Engineer: The target is the bacterial UPF0102 protein CLV39_0267: MNKRHIGKEKENIAKEYLKNKGYQILATNFYSKFGEIDIIAKDKNTLVFIEVRSKSYEAFGLPEETIDKPKIQKIIKTAQLFIEKENIDYDEIRFDVISILNDKINHIESAFEV

The starting minibinder is: MKRKLKVTITSTKKGEAKELTKIINKELEKIDASSREDIRKAKALALALLSLLAKRGIGSGRIRFRVVD

In silico complex, binder last:
């Protein structure tokens, strides 16, 4: 249960960062039978699906794109369901990661490299 | 006249992105994307195909959509 409370803090930090960059927040914590997407936002005509990660100090020097392949597939399937349910205009899709270490933000656009 | 959805997938893995673009567009050619609802369903199908076909060389990048006559 503490994960929900801590995750909300990090999600609020990420949302504010995205708003300051001019993104429109469309949804948070979008759940499906396949998985969850932390933030869904729109950057002009691009629909952006965002994973928010908390980094600890012990992760010093490690790559930010270490999301395993099964989780990537679950995120894509959940995004598919969002697209089917919501009537949103866009002409591009992107998958991003926002890593947060304390109060520092690392925003990695198009981060789901396999 | 029917309309079709086409995608362009770009990635640092350019060869794989081109191959996925071809495969997904071949499947999208089979469906009508004239109405707004059909376009939405076609976009969802494109994403479903990406999920099924994505391997090590296609995890990232952008998916651009366009509707063509």
């Amino acid at each position: 249960m503490n994960k929900r409370h801590i995750g909300k803090e990090k999600e609020n930090i990420a949302k504010e960062y995205l708003k300051n960059k001019g993104y429109q927040i469309l949804a948070t914590n979008f759940y499906s039978k396949f998985g969850e997407i932390d933030i869904i936002a729109k950057d002009k005509n691009t629909l952006v699906f965002i994973e928010v990660r908390s980094k600890s100090y012990e992760a010093f020097g490690l790559p930010e794109e270490t999301i395993d392949k099964p989780k990537i597939q679950k995120i894509i399937k959940t995004a598919q369901l969002f697209i089917e349910k919501e009537n949103i205009d866009y002409d591009e899709i992107r998958f991003d990661v926002i890593s947060i270490l304390n109060d520092k933000i690392n925003h990695i656009e198009s981060a789901f490299e396999v | 006249m029917k309309r079709k959805l086409k995608v362009t997938i770009t990635s640092t893995k350019k060869g794989e992105a081109k191959e996925l673009t071809k495969i997904i567009n071949k499947e999208l050619e089979k469906i009508d994307a004239s109405s707004r609802e059909d376009i939405r369903k076609a976009k969802a199908l494109a994403l479903a195909l990406l999920s099924l076909l994505a391997k090590r060389g296609i995890g990232s990048g952008r998916i651009r959509f366009r509707v063509v006559d």

How does it sit?

Analyst: The binder's second helix lies against target Ile76, Gln80 and Tyr90. Its second strand pairs with target Asp91 and Ile93, while binder arginines reach target Asp89, Glu92 and Glu109. Every structure and outcome here is a computer prediction, with nothing measured.

Engineer: The first round mutates the binder with Thr12→Ser, Arg36→Lys and Leu47→Ile. The old residues hydrogen-bond to target Glu113, pair with Asp89, and rest on Gln80 and Ile93, respectively. Is that tolerated?

Analyst: Yes, with predicted affinity about unchanged, so the start remains the working design. Both polar links fade, while Ile47 keeps leucine's contacts and adds target Ile83, suggesting a similar hydrophobe fits there.

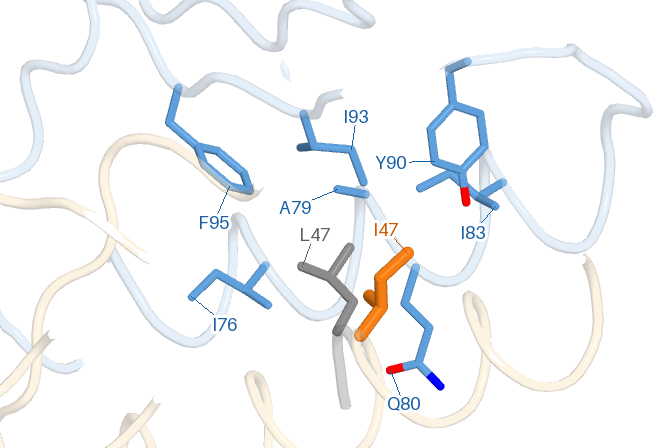
Leu47→Ile near target Gln80, Ile83 and Ile93, with the old side chain gray, the new one orange and target residues blue. Only one of the repeated predictions is pictured each time, with dashes for its possible hydrogen bonds; the text counts only contacts that most of the models share.

Engineer: Next come Ala48→Pro, Arg62→Trp and Phe65→Ile. Ala48 grazes target Gln80, Arg62 pairs with Glu92 and Glu109, and Phe65 lies against Tyr90, Asp91 and Ile93. Which way does binding go?

Analyst: Sharply downward in the prediction, with no reliable placement. Proline may disrupt the helix, and tryptophan cannot form salt bridges, but the effects can't be separated.

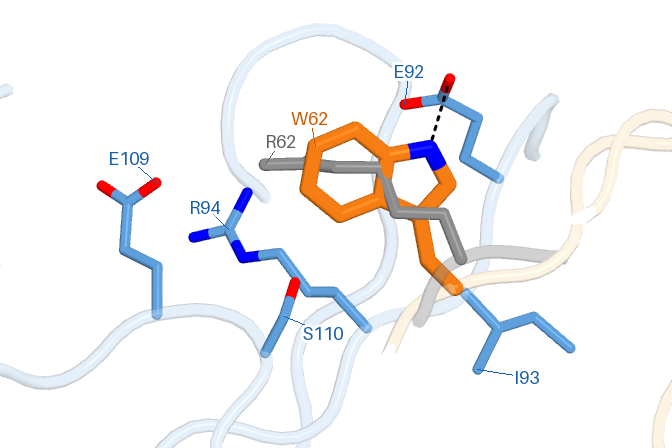
Arg62→Trp beside target Glu92, Arg94 and Glu109.

Engineer: Where does affinity move with Leu47→Gln alone, at that contact with target Gln80 and Ile93?

Analyst: Predicted affinity plunges, and the model finds no convincing complex. A polar amide probably suits this largely hydrophobic patch poorly.

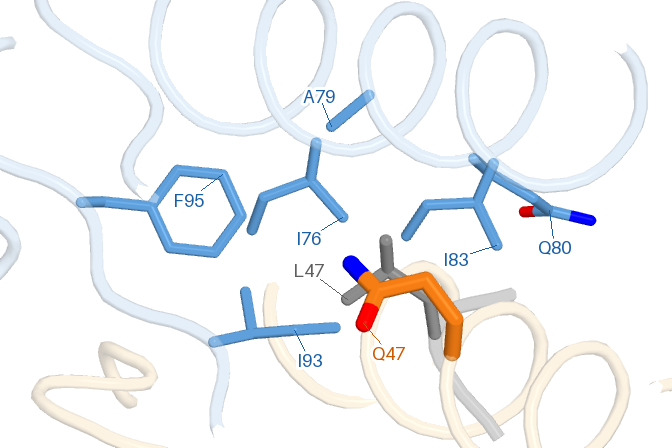
Leu47→Gln among target Ile76, Gln80, Ile83 and Ile93.

Engineer: Binder Arg40 has no consistent partner. Is Arg40→Glu worth it?

Analyst: Not for binding; no change is expected. Glu40 only brushes target Tyr90, so charge here seems unimportant in this design.

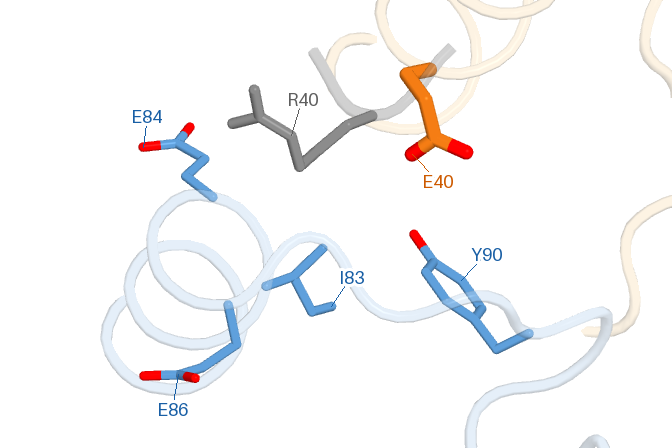
Arg40→Glu near target Glu84, Glu86 and Tyr90.

Engineer: Take Lys43→Leu, Leu47→Phe and Ser51→Thr. Lys43 lies on target Tyr90 and bonds to its backbone, Leu47 meets Gln80 and Ile93, and Ser51 touches Ile76. Does affinity survive?

Analyst: No, a large loss is predicted, with no dependable pose. Leucine cannot make lysine's hydrogen bond and phenylalanine may crowd its site, though neither is isolated.

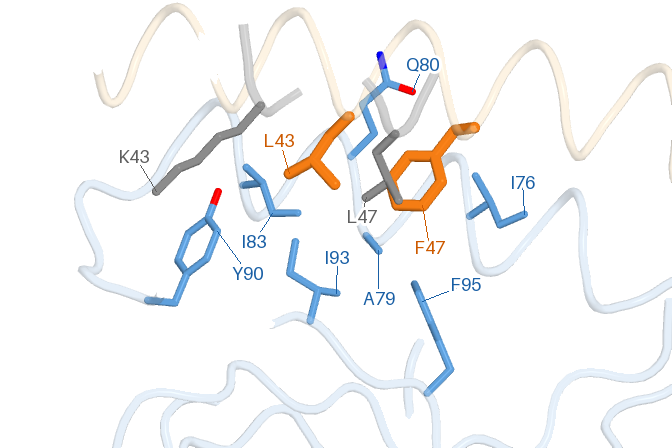
Leu47→Phe and Lys43→Leu near target Ile83, Tyr90 and Ile93.

Engineer: Now Thr12→Ile, Leu47→Asp and Ile63→Phe. Thr12 bonds to target Glu113, Leu47 covers Gln80 and Ile93, and Ile63 pairs backbones with Ile93. What is the direction of change?

Analyst: Modelled binding deteriorates badly, and the placement is uncertain. Burying aspartate is a plausible cause, given the glutamine result, but the other mutations could contribute.

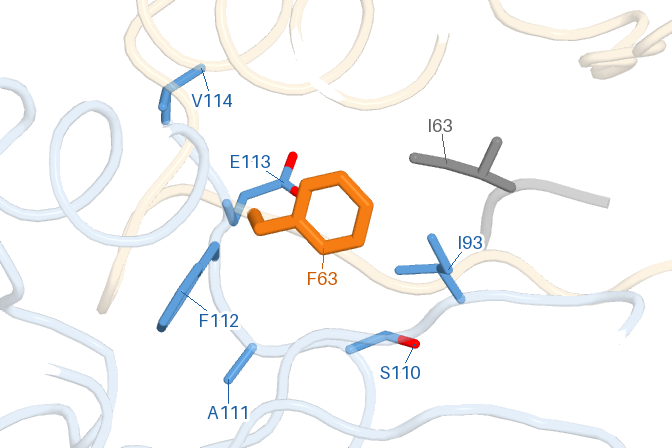
Ile63→Phe, overlaid on the earlier design's pose, near target Ile93 and Phe112.

Engineer: Where do Lys43→His, Arg56→Trp and Arg64→Gln take affinity? Lys43 holds target Tyr90, Arg56 skims Lys69, and Arg64 pairs with Glu92.

Analyst: Far downward, by prediction, without a trustworthy pose. Giving up both lysine's reach and a salt bridge may be too much.

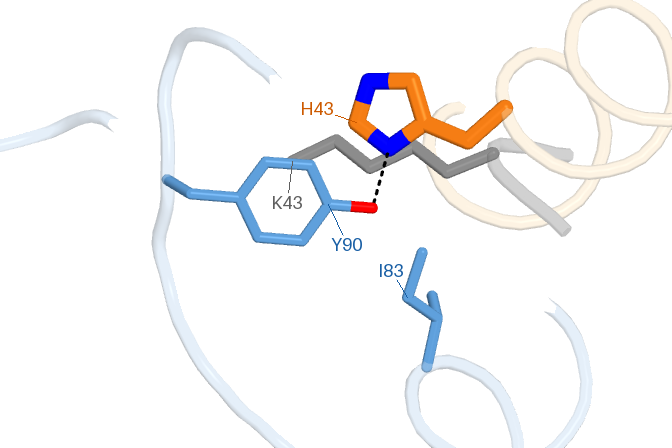
Lys43→His beside target Ile83 and Tyr90.

Engineer: Binder Ile58, in a loop, only grazes target Val114. Is Ile58→Leu worthwhile?

Analyst: Probably, yes. A gain in binding is predicted, and this becomes the working design. Leu58 touches target Glu113 and Val114 only lightly, which explains little. Elsewhere, binder Ala44 and Leu47 gain target Ile83, and Ser51 bonds to Gln73, so the helix may seat better.

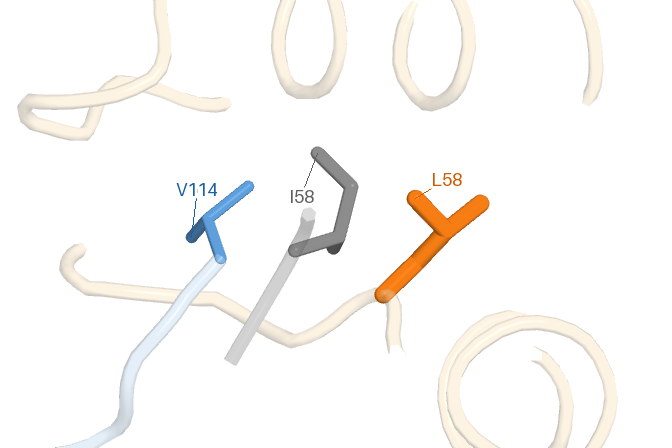
Ile58→Leu next to target Val114.

Engineer: Binder Leu47 now contacts target Ala79, Gln80, Ile83 and Ile93. Is Leu47→Met tolerated?

Analyst: No, predicted affinity falls. Met47 reaches target Phe95 but gives up Ala79 and Ile83, and binder Ala44 also loses Ile83. A compact, branched side chain seems to fit better.

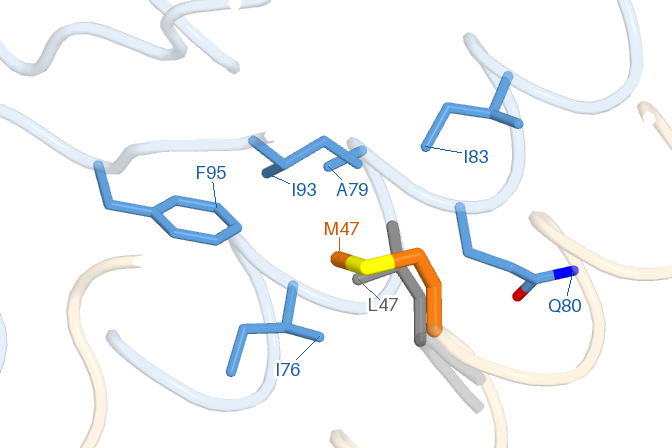
Leu47→Met among target Ala79, Ile83, Ile93 and Phe95.

Engineer: Consider Ala48→Gly, Gly59→Lys and Gly61→Leu. Ala48 brushes target Gln80, Gly59 skims Glu113 and Val114, and Gly61 makes a backbone hydrogen bond with Ser110. Which way does binding shift?

Analyst: Upward: modelled binding improves, and all three join the working design. Lys59 settles against target Glu113, Leu61 keeps the Ser110 bond and covers Val114, and Gly48 still hardly meets Gln80. The added loop packing may help, though no single mutation can be credited.

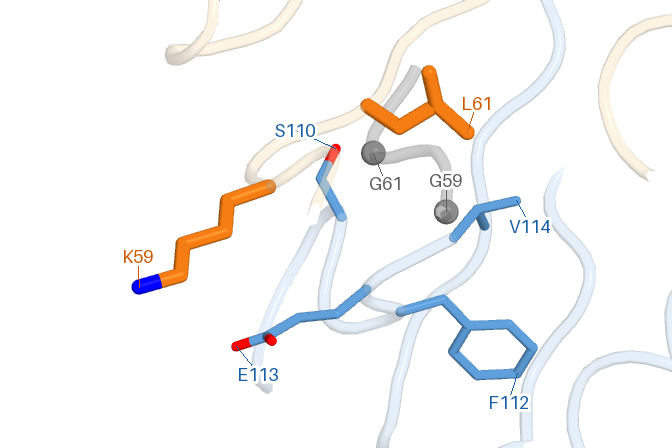
Gly61→Leu and Gly59→Lys near target Ser110, Glu113 and Val114.

Engineer: Where does affinity go with Arg36→Tyr, Lys43→Tyr and Ile63→Met? Arg36 now engages target Asn87 and Asp89, Lys43 holds Tyr90, and Ile63 pairs with and rests on Ile93.

Analyst: Steeply downward in the prediction. Both tyrosines make hydrogen bonds and pack against the target, but the Asp89 salt bridge goes, and Met63 keeps only its backbone link to Ile93. New contacts apparently don't offset the disturbed fit.

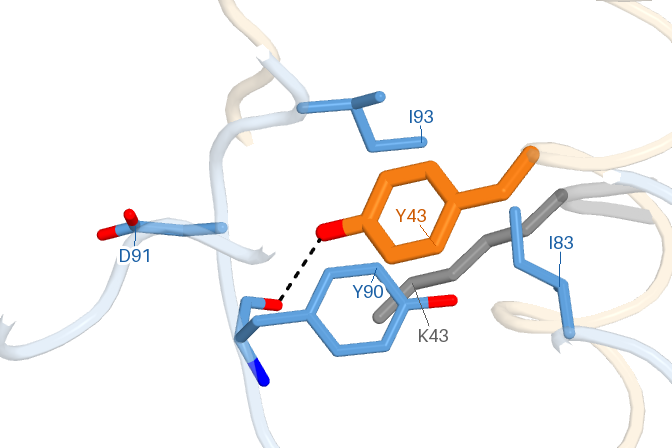
Lys43→Tyr near target Ile83, Tyr90 and Ile93.

Engineer: Are Arg36→Lys, Arg40→Tyr and Gly48→Tyr worth it? Arg36 meets target Asn87 and Asp89, Arg40 now lies on Glu84 and Asn87, and Gly48 grazes Gln80.

Analyst: Probably not; binding is predicted to fall. Lys36 keeps the salt bridge, Tyr40 trades target Glu84 for Asp89, and Tyr48 presses on Gln80. Binder Ala44 and Ser51 lose hydrogen bonds, so the bulky rings may shift the helix.

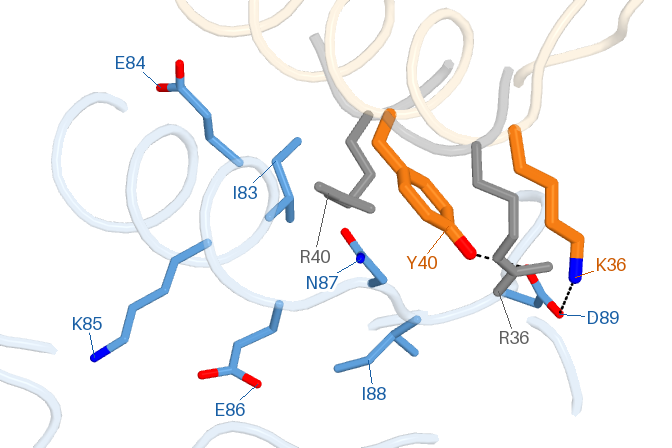
Arg40→Tyr and Arg36→Lys near target Glu84, Asn87 and Asp89.

Engineer: Is Arg36→Lys tolerated alone, given arginine's links to target Asn87 and Asp89?

Analyst: Yes, predicted affinity holds, and the working design stays. Lys36 just brushes Asn87 and loses the salt bridge, which therefore looks dispensable. That points toward the tyrosines in the previous round.

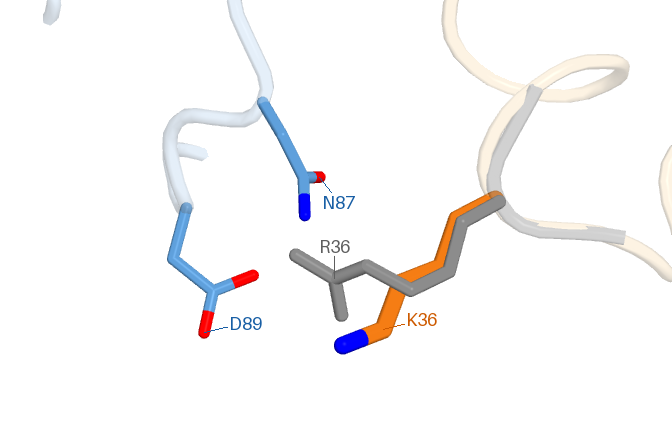
Arg36→Lys beside target Asn87 and Asp89.

Engineer: Binder Ile63 has both backbone and side-chain contact with target Ile93. What direction does Ile63→Asn give?

Analyst: Downward: computed binding deteriorates greatly. Asn63 keeps the backbone bond but loses the packing, so strand pairing probably needs hydrophobic support here.

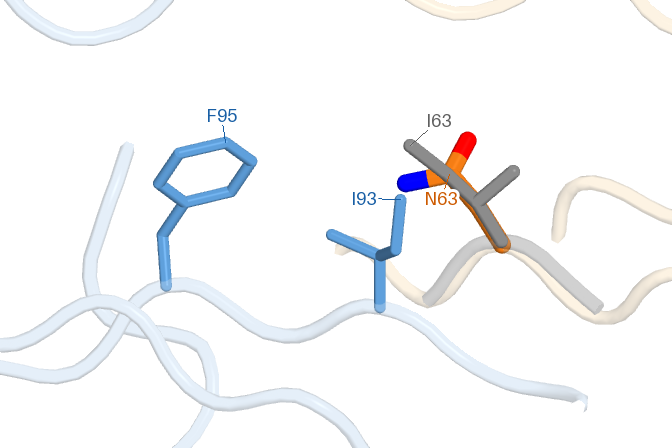
Ile63→Asn near target Ile93 and Phe95.

Engineer: Binder Leu61 bonds to target Ser110 and covers Val114. Where does Leu61→Tyr move affinity?

Analyst: Nowhere; the prediction stays about level, so leucine remains. Tyr61 keeps both contacts and adds target Phe95 and Phe112. There seems to be room for a ring, without any clear benefit.

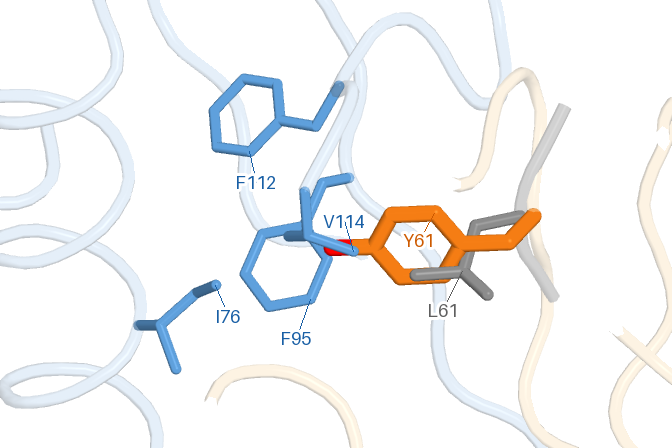
Leu61→Tyr among target Phe95, Phe112 and Val114.

Engineer: Would Gly57→Gln, Arg62→Phe and Phe65→Trp pay off? Gly57 pairs backbones with target Val114, Arg62 bridges Glu92 and Glu109, and Phe65 lies along Tyr90, Asp91 and Ile93.

Analyst: Probably not; a severe drop is predicted, with no settled pose. Lost salt bridges, a less flexible loop or an oversized ring could each be responsible.

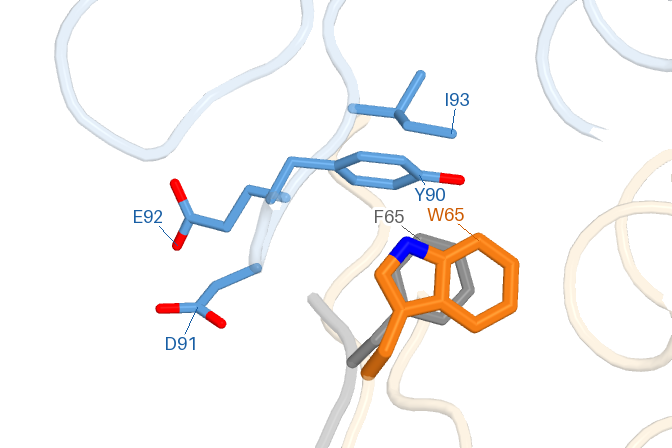
Phe65→Trp beside target Tyr90, Asp91 and Ile93.

Engineer: Is Lys43→His tolerated by itself, where lysine rests on target Tyr90 and bonds to its backbone?

Analyst: No, predicted affinity drops heavily. His43 still touches and hydrogen-bonds to Tyr90, but no longer through that residue's backbone. Binder Arg40, Ala44 and Ile63 also lose packing, suggesting that lysine's long, flexible chain helps the interface seat.

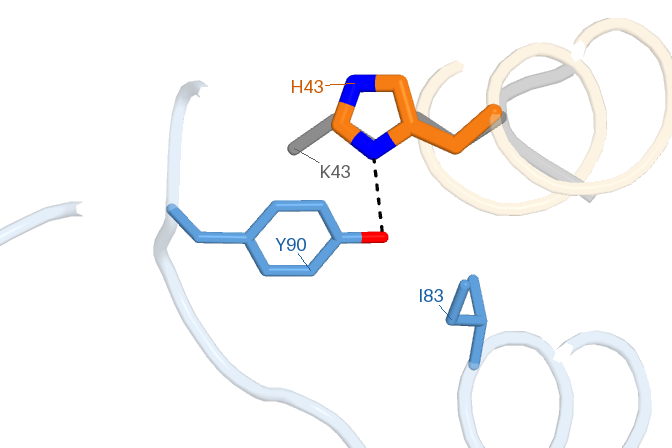
Lys43→His near target Ile83 and Tyr90.

Engineer: Which design comes out best?

Analyst: The one carrying Ala48→Gly, Ile58→Leu, Gly59→Lys and Gly61→Leu, predicted to bind far better than the start, with a confidently modelled interface: MKRKLKVTITSTKKGEAKELTKIINKELEKIDASSREDIRKAKALALGLLSLLAKRGLKSLRIRFRVVD

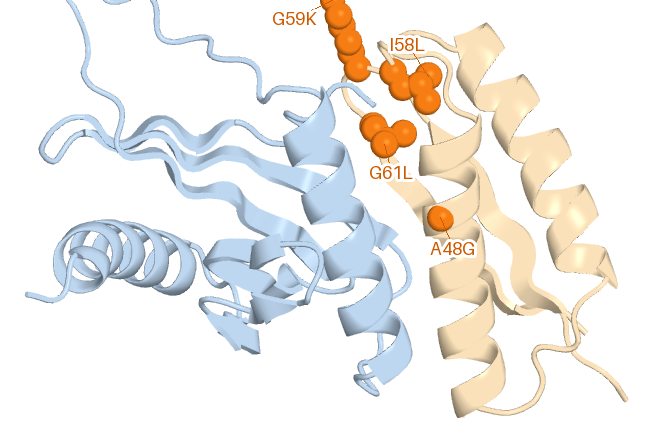
The final complex, with the target pale blue, the binder pale orange and side chains that differ from the start as orange spheres.

Engineer: So what does this target want from a binder?

Analyst: The predictions favor a branched hydrophobe at binder position 47, facing target Ile76, Ala79 and Ile83; isoleucine at 63, against target Ile93; and lysine at 43, reaching target Tyr90's backbone. They also favor a loop that follows target Glu113 and Val114, with Leu58, Lys59 and either leucine or tyrosine at 61.

Binder Arg62 and Arg64, facing the target's glutamates, and Phe65, beside its Tyr90, look worth keeping, though they change only in combinations. Position 36 accepts lysine as well as arginine. The predictions argue against polar residues at 47 or 63, methionine at 47, histidine at 43 and, more tentatively, extra aromatic bulk along the helix.